# Mutating a nanobody against a DUF4258 protein

The target was a DUF4258 domain-containing protein from the Parcubacteria group.

Target sequence: MTIVFTKHARAKFAVLRRHGIRVTEEMVIRAVERPEAVDHARAPLRIAQTTLDAAHVLRVIYRTAGRRRIIITFYPGRITQYGNRTTA

Starting nanobody, numbered sequentially along the chain: EVQLVESGGGLVQAGGSLRLSCAASGFTVSDYYMYWYRQAPGKEREWVAAIYDEGDTEYADSVKGRFTISRDNSKNTVYLQMNSLKPEDTAVYYCNVDNFLSTLGEARYWGQGTQVTVSS

Backbone model:
Amino acid sequence: MTIVFTKHARAKFAVLRRHGIRVTEEMVIRAVERPEAVDHARAPLRIAQTTLDAAHVLRVIYRTAGRRRIIITFYPGRITQYGNRTTA
Amino acid sequence: EVQLVESGGGLVQAGGSLRLSCAASGFTVSDYYMYWYRQAPGKEREWVAAIYDEGDTEYADSVKGRFTISRDNSKNTVYLQMNSLKPEDTAVYYCNVDNFLSTLGEARYWGQGTQVTVSS
Repeated sequence: MTIVFTKHARAKFAVLRRHGIRVTEEMVIRAVERPEAVDHARAPLRIAQTTLDAAHVLRVIYRTAGRRRIIITFYPGRITQYGNRTTA
Repeated sequence: EVQLVESGGGLVQAGGSLRLSCAASGFTVSDYYMYWYRQAPGKEREWVAAIYDEGDTEYADSVKGRFTISRDNSKNTVYLQMNSLKPEDTAVYYCNVDNFLSTLGEARYWGQGTQVTVSS
């Protein structure tokens, strides 16, 4: 399984950094490979979720194309909003 | 301004066919992920089909082999060809685009929908 970033996803690192949010490529890859939860509410897209810090989860939106997982975007979400996600 | 206008819905007998159109303005359809969703009365809106920026497609299991999503970039229009229609396909069909350029999340734009009614 190969993880690929879209142009938008690659640009997102700098966008989040400008807002004081540090997310690394390794964190995004880890979230997709070993998610704590997967949210299916955005079918056909999937949202992999992992703990980011004490108040936030990292949410990574991706799709599968053959043997590729294509990272579309990612963002921090508050644990109070996303801490108990179910399969859509 | 982003606008999506669906058309092509109507009343059709089971086993029949319809082609839906989604005319887009304010953006180029081939640069984005485009989708069809549908919503039957009393049910949640559900995903039906997707066409991605590279032209690859994906379908919900309930419509695979019967529905085909396509686009005509010269008309900036996305289509849904619906064959072998069943009464269970009766719904309002919505065109949708994701705008992944949002800083802290995602923005989605929806059309007003077009009604498809399949009689038995």

All structures were computed rather than measured, as was every judgment of whether a mutation strengthened, weakened or preserved binding.

## 1. Y33F, Y35D, Y52E and L101H

In the starting binder, Y33 and Y35 of CDR1 rested against target I72 and P44, respectively. Y52 of CDR2 lay against target R63, and L101 of CDR3 against target H8. Together, Y33F, Y35D, Y52E and L101H were predicted to make the nanobody bind far worse, and the starting design remained the current lead.

No reliable binding pose emerged. Replacing aromatic rings with acids may have removed useful packing, but no individual mutation could be blamed.

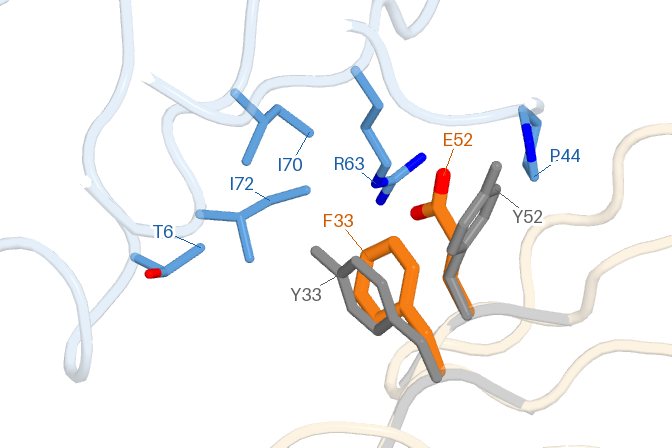
Y33F and Y52E, overlaid on the earlier pose near target P44, R63 and I72, with old side chains gray, new ones orange and target residues blue. Dashes in these pictures mark polar contacts in a single prediction; some don't hold up in repeat predictions, and the text doesn't count them.

## 2. Y35K, L101F, L104T and R108S

This variant combined Y35K, L101F, L104T and R108S. The original binder residues touched target P44, H8, I21 and R42, respectively. The expected effect on affinity was severely detrimental, and the set was dropped.

The variant could not be placed on the target with confidence. A charged lysine seemed a poor partner for the nonpolar ring of target P44, although the other mutations may also have contributed.

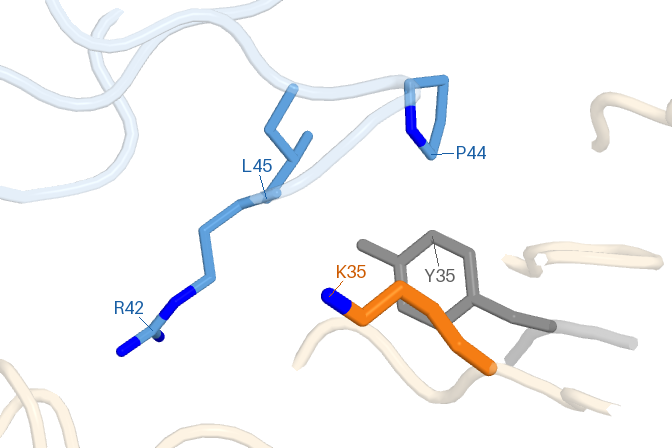
Y35K beside target R42, P44 and L45.

## 3. L101S

L101S shrank the CDR3 leucine that leaned on H8 in a target helix. Predicted affinity improved, and this variant became the current lead.

The serine only grazed target H8, so the gain came with less contact. Perhaps the leucine had crowded the helix, or a small polar residue suited the loop better.

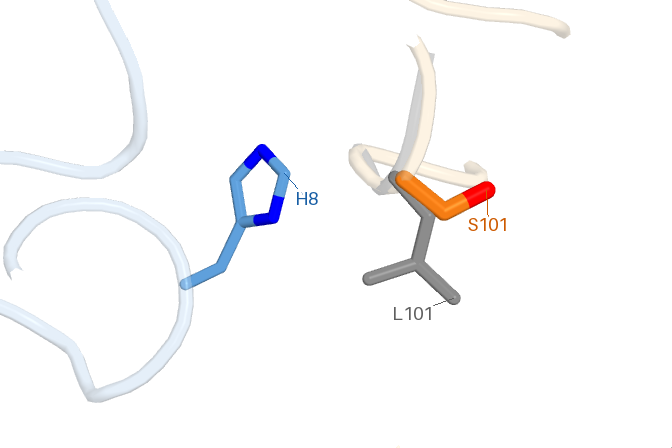
L101S next to target H8.

## 4. R108M

Binder R108, at the end of CDR3, lay against target R42, bringing like charges together. R108M was predicted to make the nanobody bind worse and was not kept.

Methionine preserved the packing on target R42 and removed the positive charge. That would ordinarily seem helpful, and the contacts did not explain the loss.

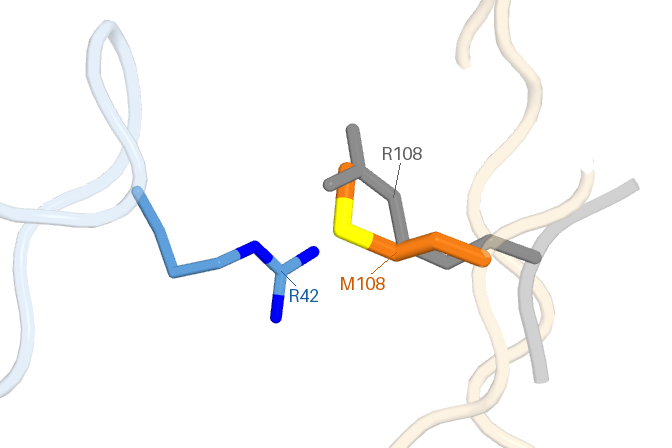
R108M alongside target R42.

## 5. D98Q

D98Q neutralized the CDR3 aspartate that formed a salt bridge with target R42. The computed effect on affinity was strongly detrimental, so the lead kept D98.

No dependable pose was found. In this version of the binder, the salt bridge may have been important, or the longer glutamine may have lacked room.

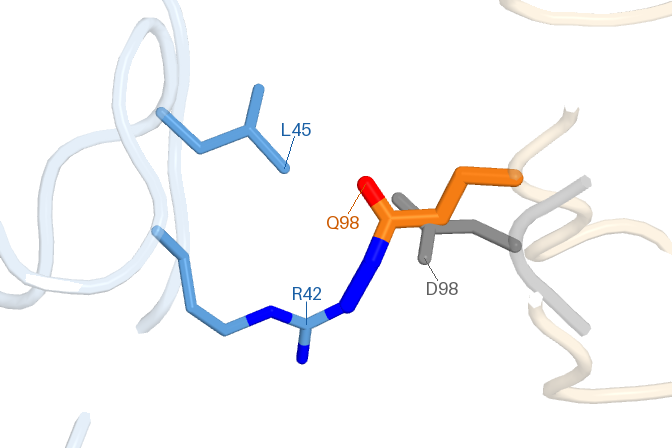
D98Q near target R42 and L45.

## 6. E106S

Binder E106 in CDR3 had paired with target R42 at the start, but in the current lead it merely brushed target Y75. After E106S, predicted affinity was essentially unchanged, and the mutation was not adopted.

The serine formed a hydrogen bond to target R42. An exposed hydrogen bond competes with water, which may be why it brought no clear gain here.

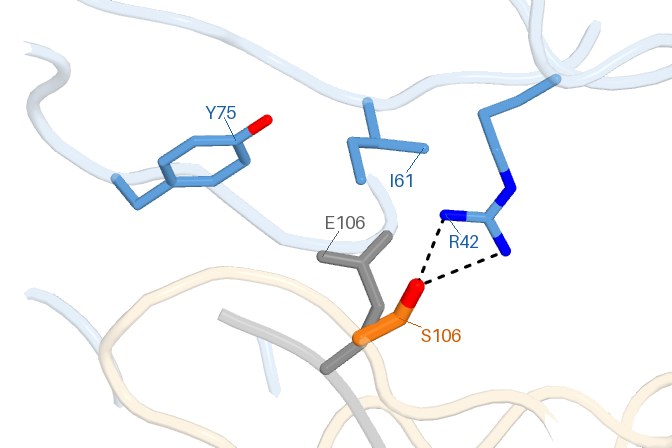
E106S with target R42, I61 and Y75.

## 7. R108W

R108W put a large aromatic ring in place of the binder arginine that lay against target R42. It was predicted to make the nanobody bind far worse and was discarded.

The complex had no trustworthy pose. Tryptophan can stack favorably on arginine, but its rigid bulk may not have fitted at this position.

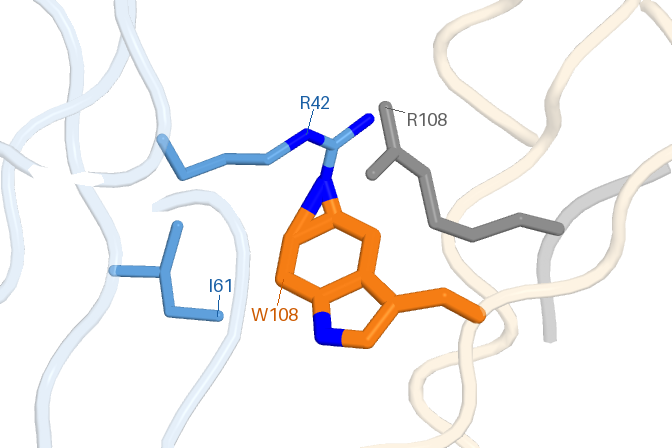
R108W near target R42 and I61.

## 8. Y35I, D98Q, L104F and A107Y

In the current lead, Y35 rested on target P44 and D98 paired with target R42, while CDR3 residues L104 and A107 had no persistent target contact. The expected effect of combining Y35I, D98Q, L104F and A107Y was beneficial, and this variant became the lead.

I35 still packed against target P44, and Q98 hydrogen-bonded to target R42. Neither F104 nor Y107 engaged the target steadily. Elsewhere, new salt bridges joined binder D53 to target R63 and binder E58 to target R46.

A mutation predicted to be very damaging alone, D98Q, was thus accommodated in company. One possibility was that the smaller residue at position 35 made room for glutamine, though this variant could not assign the credit.

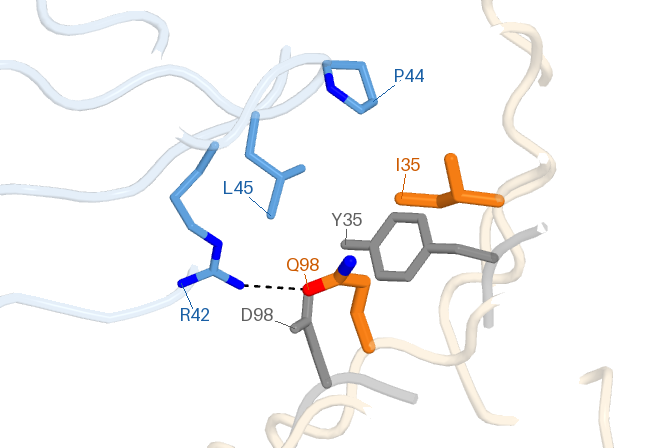
D98Q and Y35I beside target R42, P44 and L45.

## 9. I35V

I35V trimmed a carbon from the binder isoleucine that sat on target P44. Predicted affinity was reduced, and the lead retained I35.

Valine still touched target P44, but binder Y33 lost a hydrogen bond to target R63. The shorter side chain probably filled the space less well and let nearby residues shift.

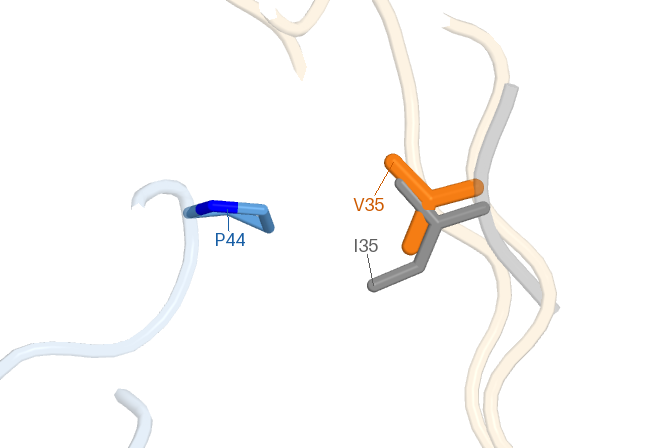
I35V against target P44.

## 10. D56E

Binder D56 in CDR2 formed a salt bridge with R63 on a target strand. D56E, which lengthened the side chain without changing its charge, was predicted to make the nanobody bind worse and was rejected.

E56 kept the bridge, and binder E106 gained contacts with target I61 and Y75. However, binder D53 lost its bridge to target R63, and binder E54 lost its bridges to target R63 and R68. The extra length apparently disturbed the arrangement of neighboring acids.

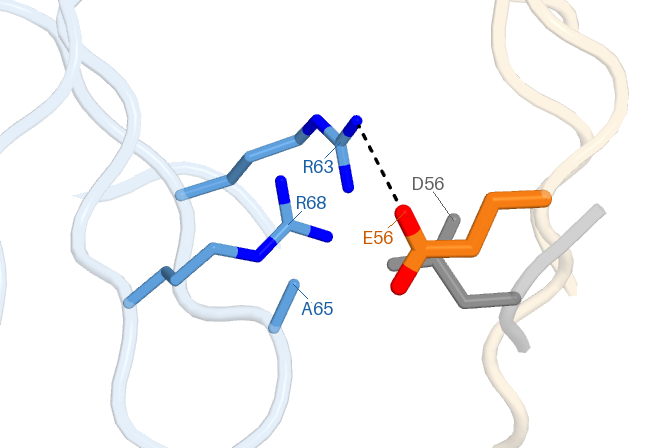
D56E near target R63, A65 and R68.

## 11. D53S and E106S

Binder D53 in CDR2 paired with target R63, while binder E106 had no lasting target contact. The computed effect of D53S with E106S was strongly beneficial, and both entered the current lead.

S53 made no regular contact, whereas S106 hydrogen-bonded to target R42, with both a side-chain and a backbone interaction. Binder T103 gained packing against target H19. The salt bridges from binder E54 to target R68 and from binder E58 to target R46 disappeared.

Predicted binding therefore rose despite the loss of ion pairs. Thinning the acidic cluster in CDR2 may have eased repulsion, while serine may have helped CDR3 settle. E106S had been neutral in an earlier background and D53S was not tested alone, so their shares remained unresolved.

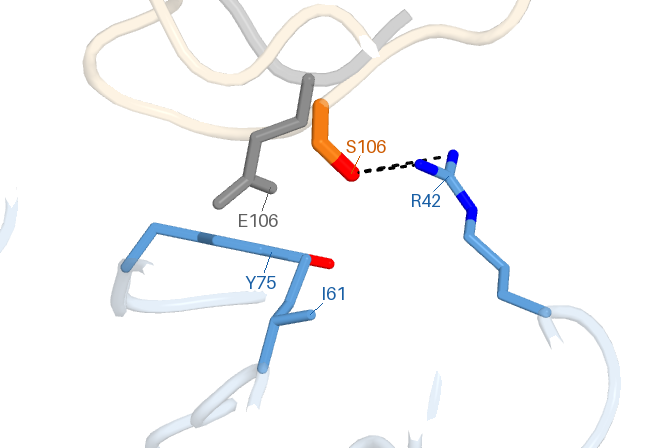
E106S with target R42, I61 and Y75, the old binder overlaid on the new pose.

## 12. A50T and E54D

In CDR2, A50 lightly touched target P44, and E54 formed a salt bridge with target R63. After A50T and E54D, predicted affinity fell sharply, and neither was kept.

The variant yielded no credible pose. Threonine might have crowded the target proline, or the shorter acid might have fallen short of the arginine.

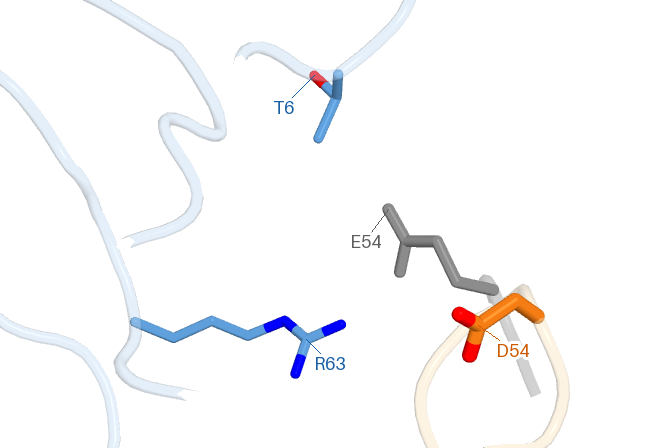
E54D near target T6 and R63, with the variant overlaid on the earlier pose.

## 13. Y52D and F100Y

Binder Y52 lay against target R63. F100 in CDR3 nestled among target L45, I61, I72 and T73 and made a backbone hydrogen bond to target H8. Y52D with F100Y was predicted to make the nanobody bind far worse, so the lead stood.

D52 formed a salt bridge with target R63, but binder Y33 and E54 lost their polar bonds to that arginine. Y100 kept the backbone bond and packed on target H8, I72 and T73, giving up L45 and I61. The added hydroxyl may have suited this largely nonpolar patch poorly, and the new acid may have displaced existing partners of target R63.

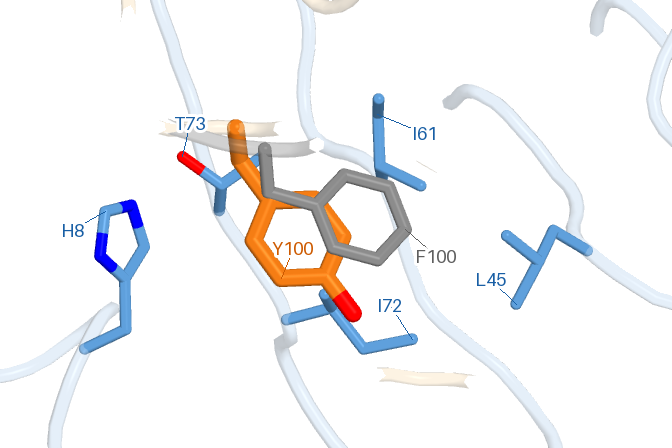
F100Y among target H8, L45, I61, I72 and T73.

## 14. Y33W and Y52A

Binder Y33 packed against target L45, R63 and I72 and hydrogen-bonded to R63, which binder Y52 also touched. The expected effect of Y33W with Y52A was severely detrimental, and the pair was dropped.

No pose could be assigned with confidence. Tryptophan lacked the tyrosine hydroxyl, and alanine removed a ring, so either could have weakened the hold on target R63.

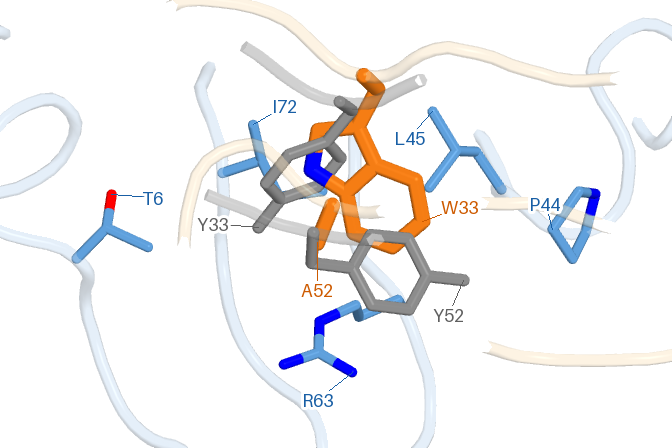
Y33W and Y52A near target L45, R63 and I72.

## 15. R108M

Binder R108 still lay against the like-charged target R42, and in this lead it also hydrogen-bonded to the backbone of target A41. After R108M, predicted affinity improved, and the variant became the current lead.

Methionine kept the packing on target R42, and binder E58 gained contact with target P44. The same mutation had been unfavorable in variant 4, when acidic D98 and E106 were present. Those acids may have offset the arginine's charge, so that removing it paid only once they were gone.

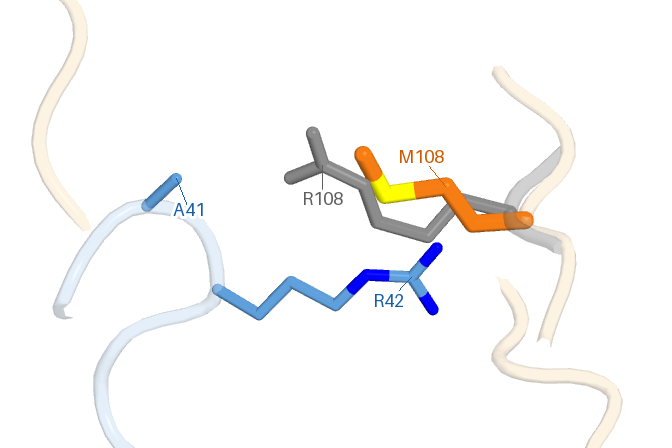
R108M beside target A41 and R42.

## 16. I35L, T103G, F104W and S106D

Binder I35 sat on target P44, and S106 hydrogen-bonded to target R42. T103 touched target V15 and H19 and made a backbone hydrogen bond to target K12, while F104 by now contacted target H19, I21 and P76. Together, I35L, T103G, F104W and S106D were predicted to make the nanobody bind far worse and were not adopted.

L35 stayed on target P44, although binder E58 lost contact there. W104 additionally reached target L16, and D106 formed a salt bridge with target R42, but G103 only skimmed target K12. Lost helix packing and a more flexible loop could have outweighed the new contacts, though glycine was not tested alone.

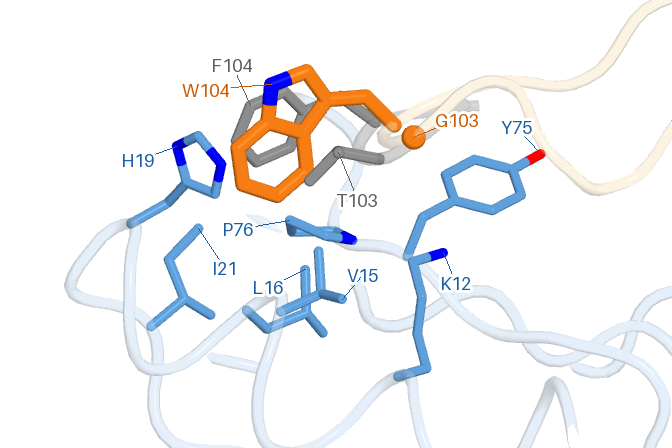
F104W and T103G near target K12, V15, L16, H19, I21 and P76.

## 17. Y33M, A50I, F100V and Y107Q

Binder Y33 and F100 both packed on target L45 and I72, among other residues, while A50 and Y107 just brushed target P44 and R42, respectively. The computed effect of Y33M, A50I, F100V and Y107Q was strongly detrimental, and the lead was retained.

No convincing pose resulted. Losing the aromatic rings over the target's nonpolar patch was a plausible cause, as was added bulk at position 50.

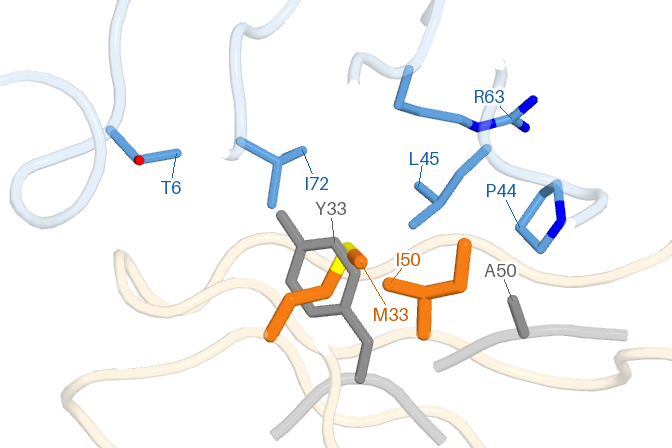
Y33M and A50I near target P44, L45, R63 and I72.

## 18. I35Y

I35Y restored the original tyrosine in place of the binder isoleucine on target P44. Predicted affinity was greatly reduced, and I35 stayed.

Y35 touched target P44 and L45, while binder Q98 lost its packing on L45. The ring appeared to compete with glutamine for space. This agreed with variant 5, where Y35 and Q98 had also fared badly together.

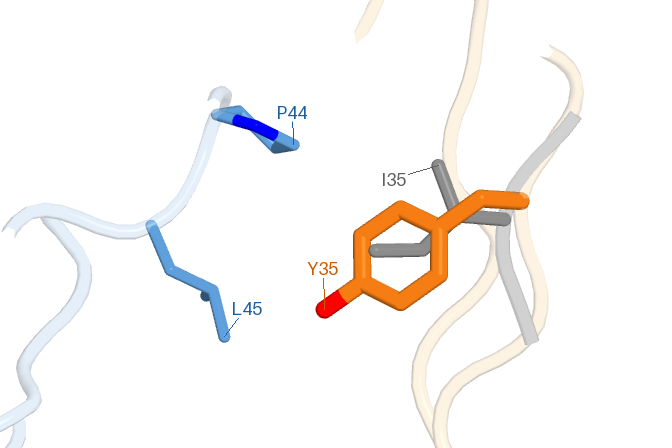
I35Y against target P44 and L45.

## 19. M108D

M108D replaced the binder methionine lying against target R42 with an acid. It was predicted to make the nanobody bind about as well as before, so the lead kept M108.

Aspartate packed on target R42 without forming a salt bridge. In this background, removing the positive charge seemed to matter more than supplying a negative one.

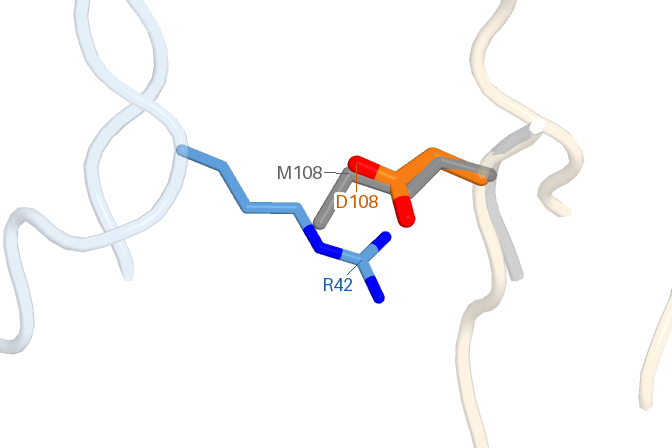
M108D next to target R42.

## What the predictions favored

The best design was variant 15, carrying Y35I, D53S, D98Q, L101S, L104F, E106S, A107Y and R108M. It had a confidently modelled interface and was predicted to bind far better than the starting nanobody.

Final sequence: EVQLVESGGGLVQAGGSLRLSCAASGFTVSDYYMIWYRQAPGKEREWVAAIYSEGDTEYADSVKGRFTISRDNSKNTVYLQMNSLKPEDTAVYYCNVQNFSSTFGSYMYWGQGTQVTVSS

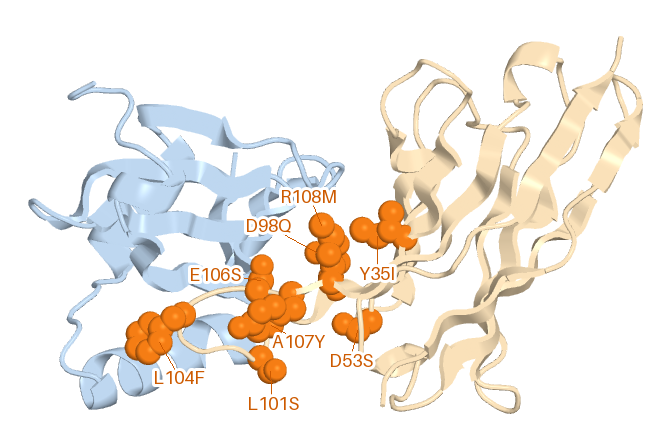
The whole final complex, with the target pale blue, the binder pale orange and side chains that differ from the start as orange spheres.

The predictions favored aromatic cover for the nonpolar patch around target L45, I61 and I72, supplied by binder Y33 and F100. Target R63 was held by binder Y33 and Y52 together with acidic E54 and D56. Every variant altering these residues was predicted to bind worse, although most carried several mutations.

At the target's R42 to L45 loop, the models preferred isoleucine at binder position 35, with framework W47 packing on target A43 and P44 and framework Y37 bonding to the A43 backbone. Target R42 was well served by neutral partners: polar Q98 and S106, and flexible M108. Along the target helix, the favored design combined a small S101 near H8 with packing from T103 and F104 around H19.

The predictions argued against valine at binder position 35, tyrosine there alongside Q98, a longer acid at 56, tryptophan at 108, and arginine at 108 once the CDR3 acids were gone. Extra salt bridges were no guarantee of better predicted binding, and the value of a side chain often depended on the binder residues around it.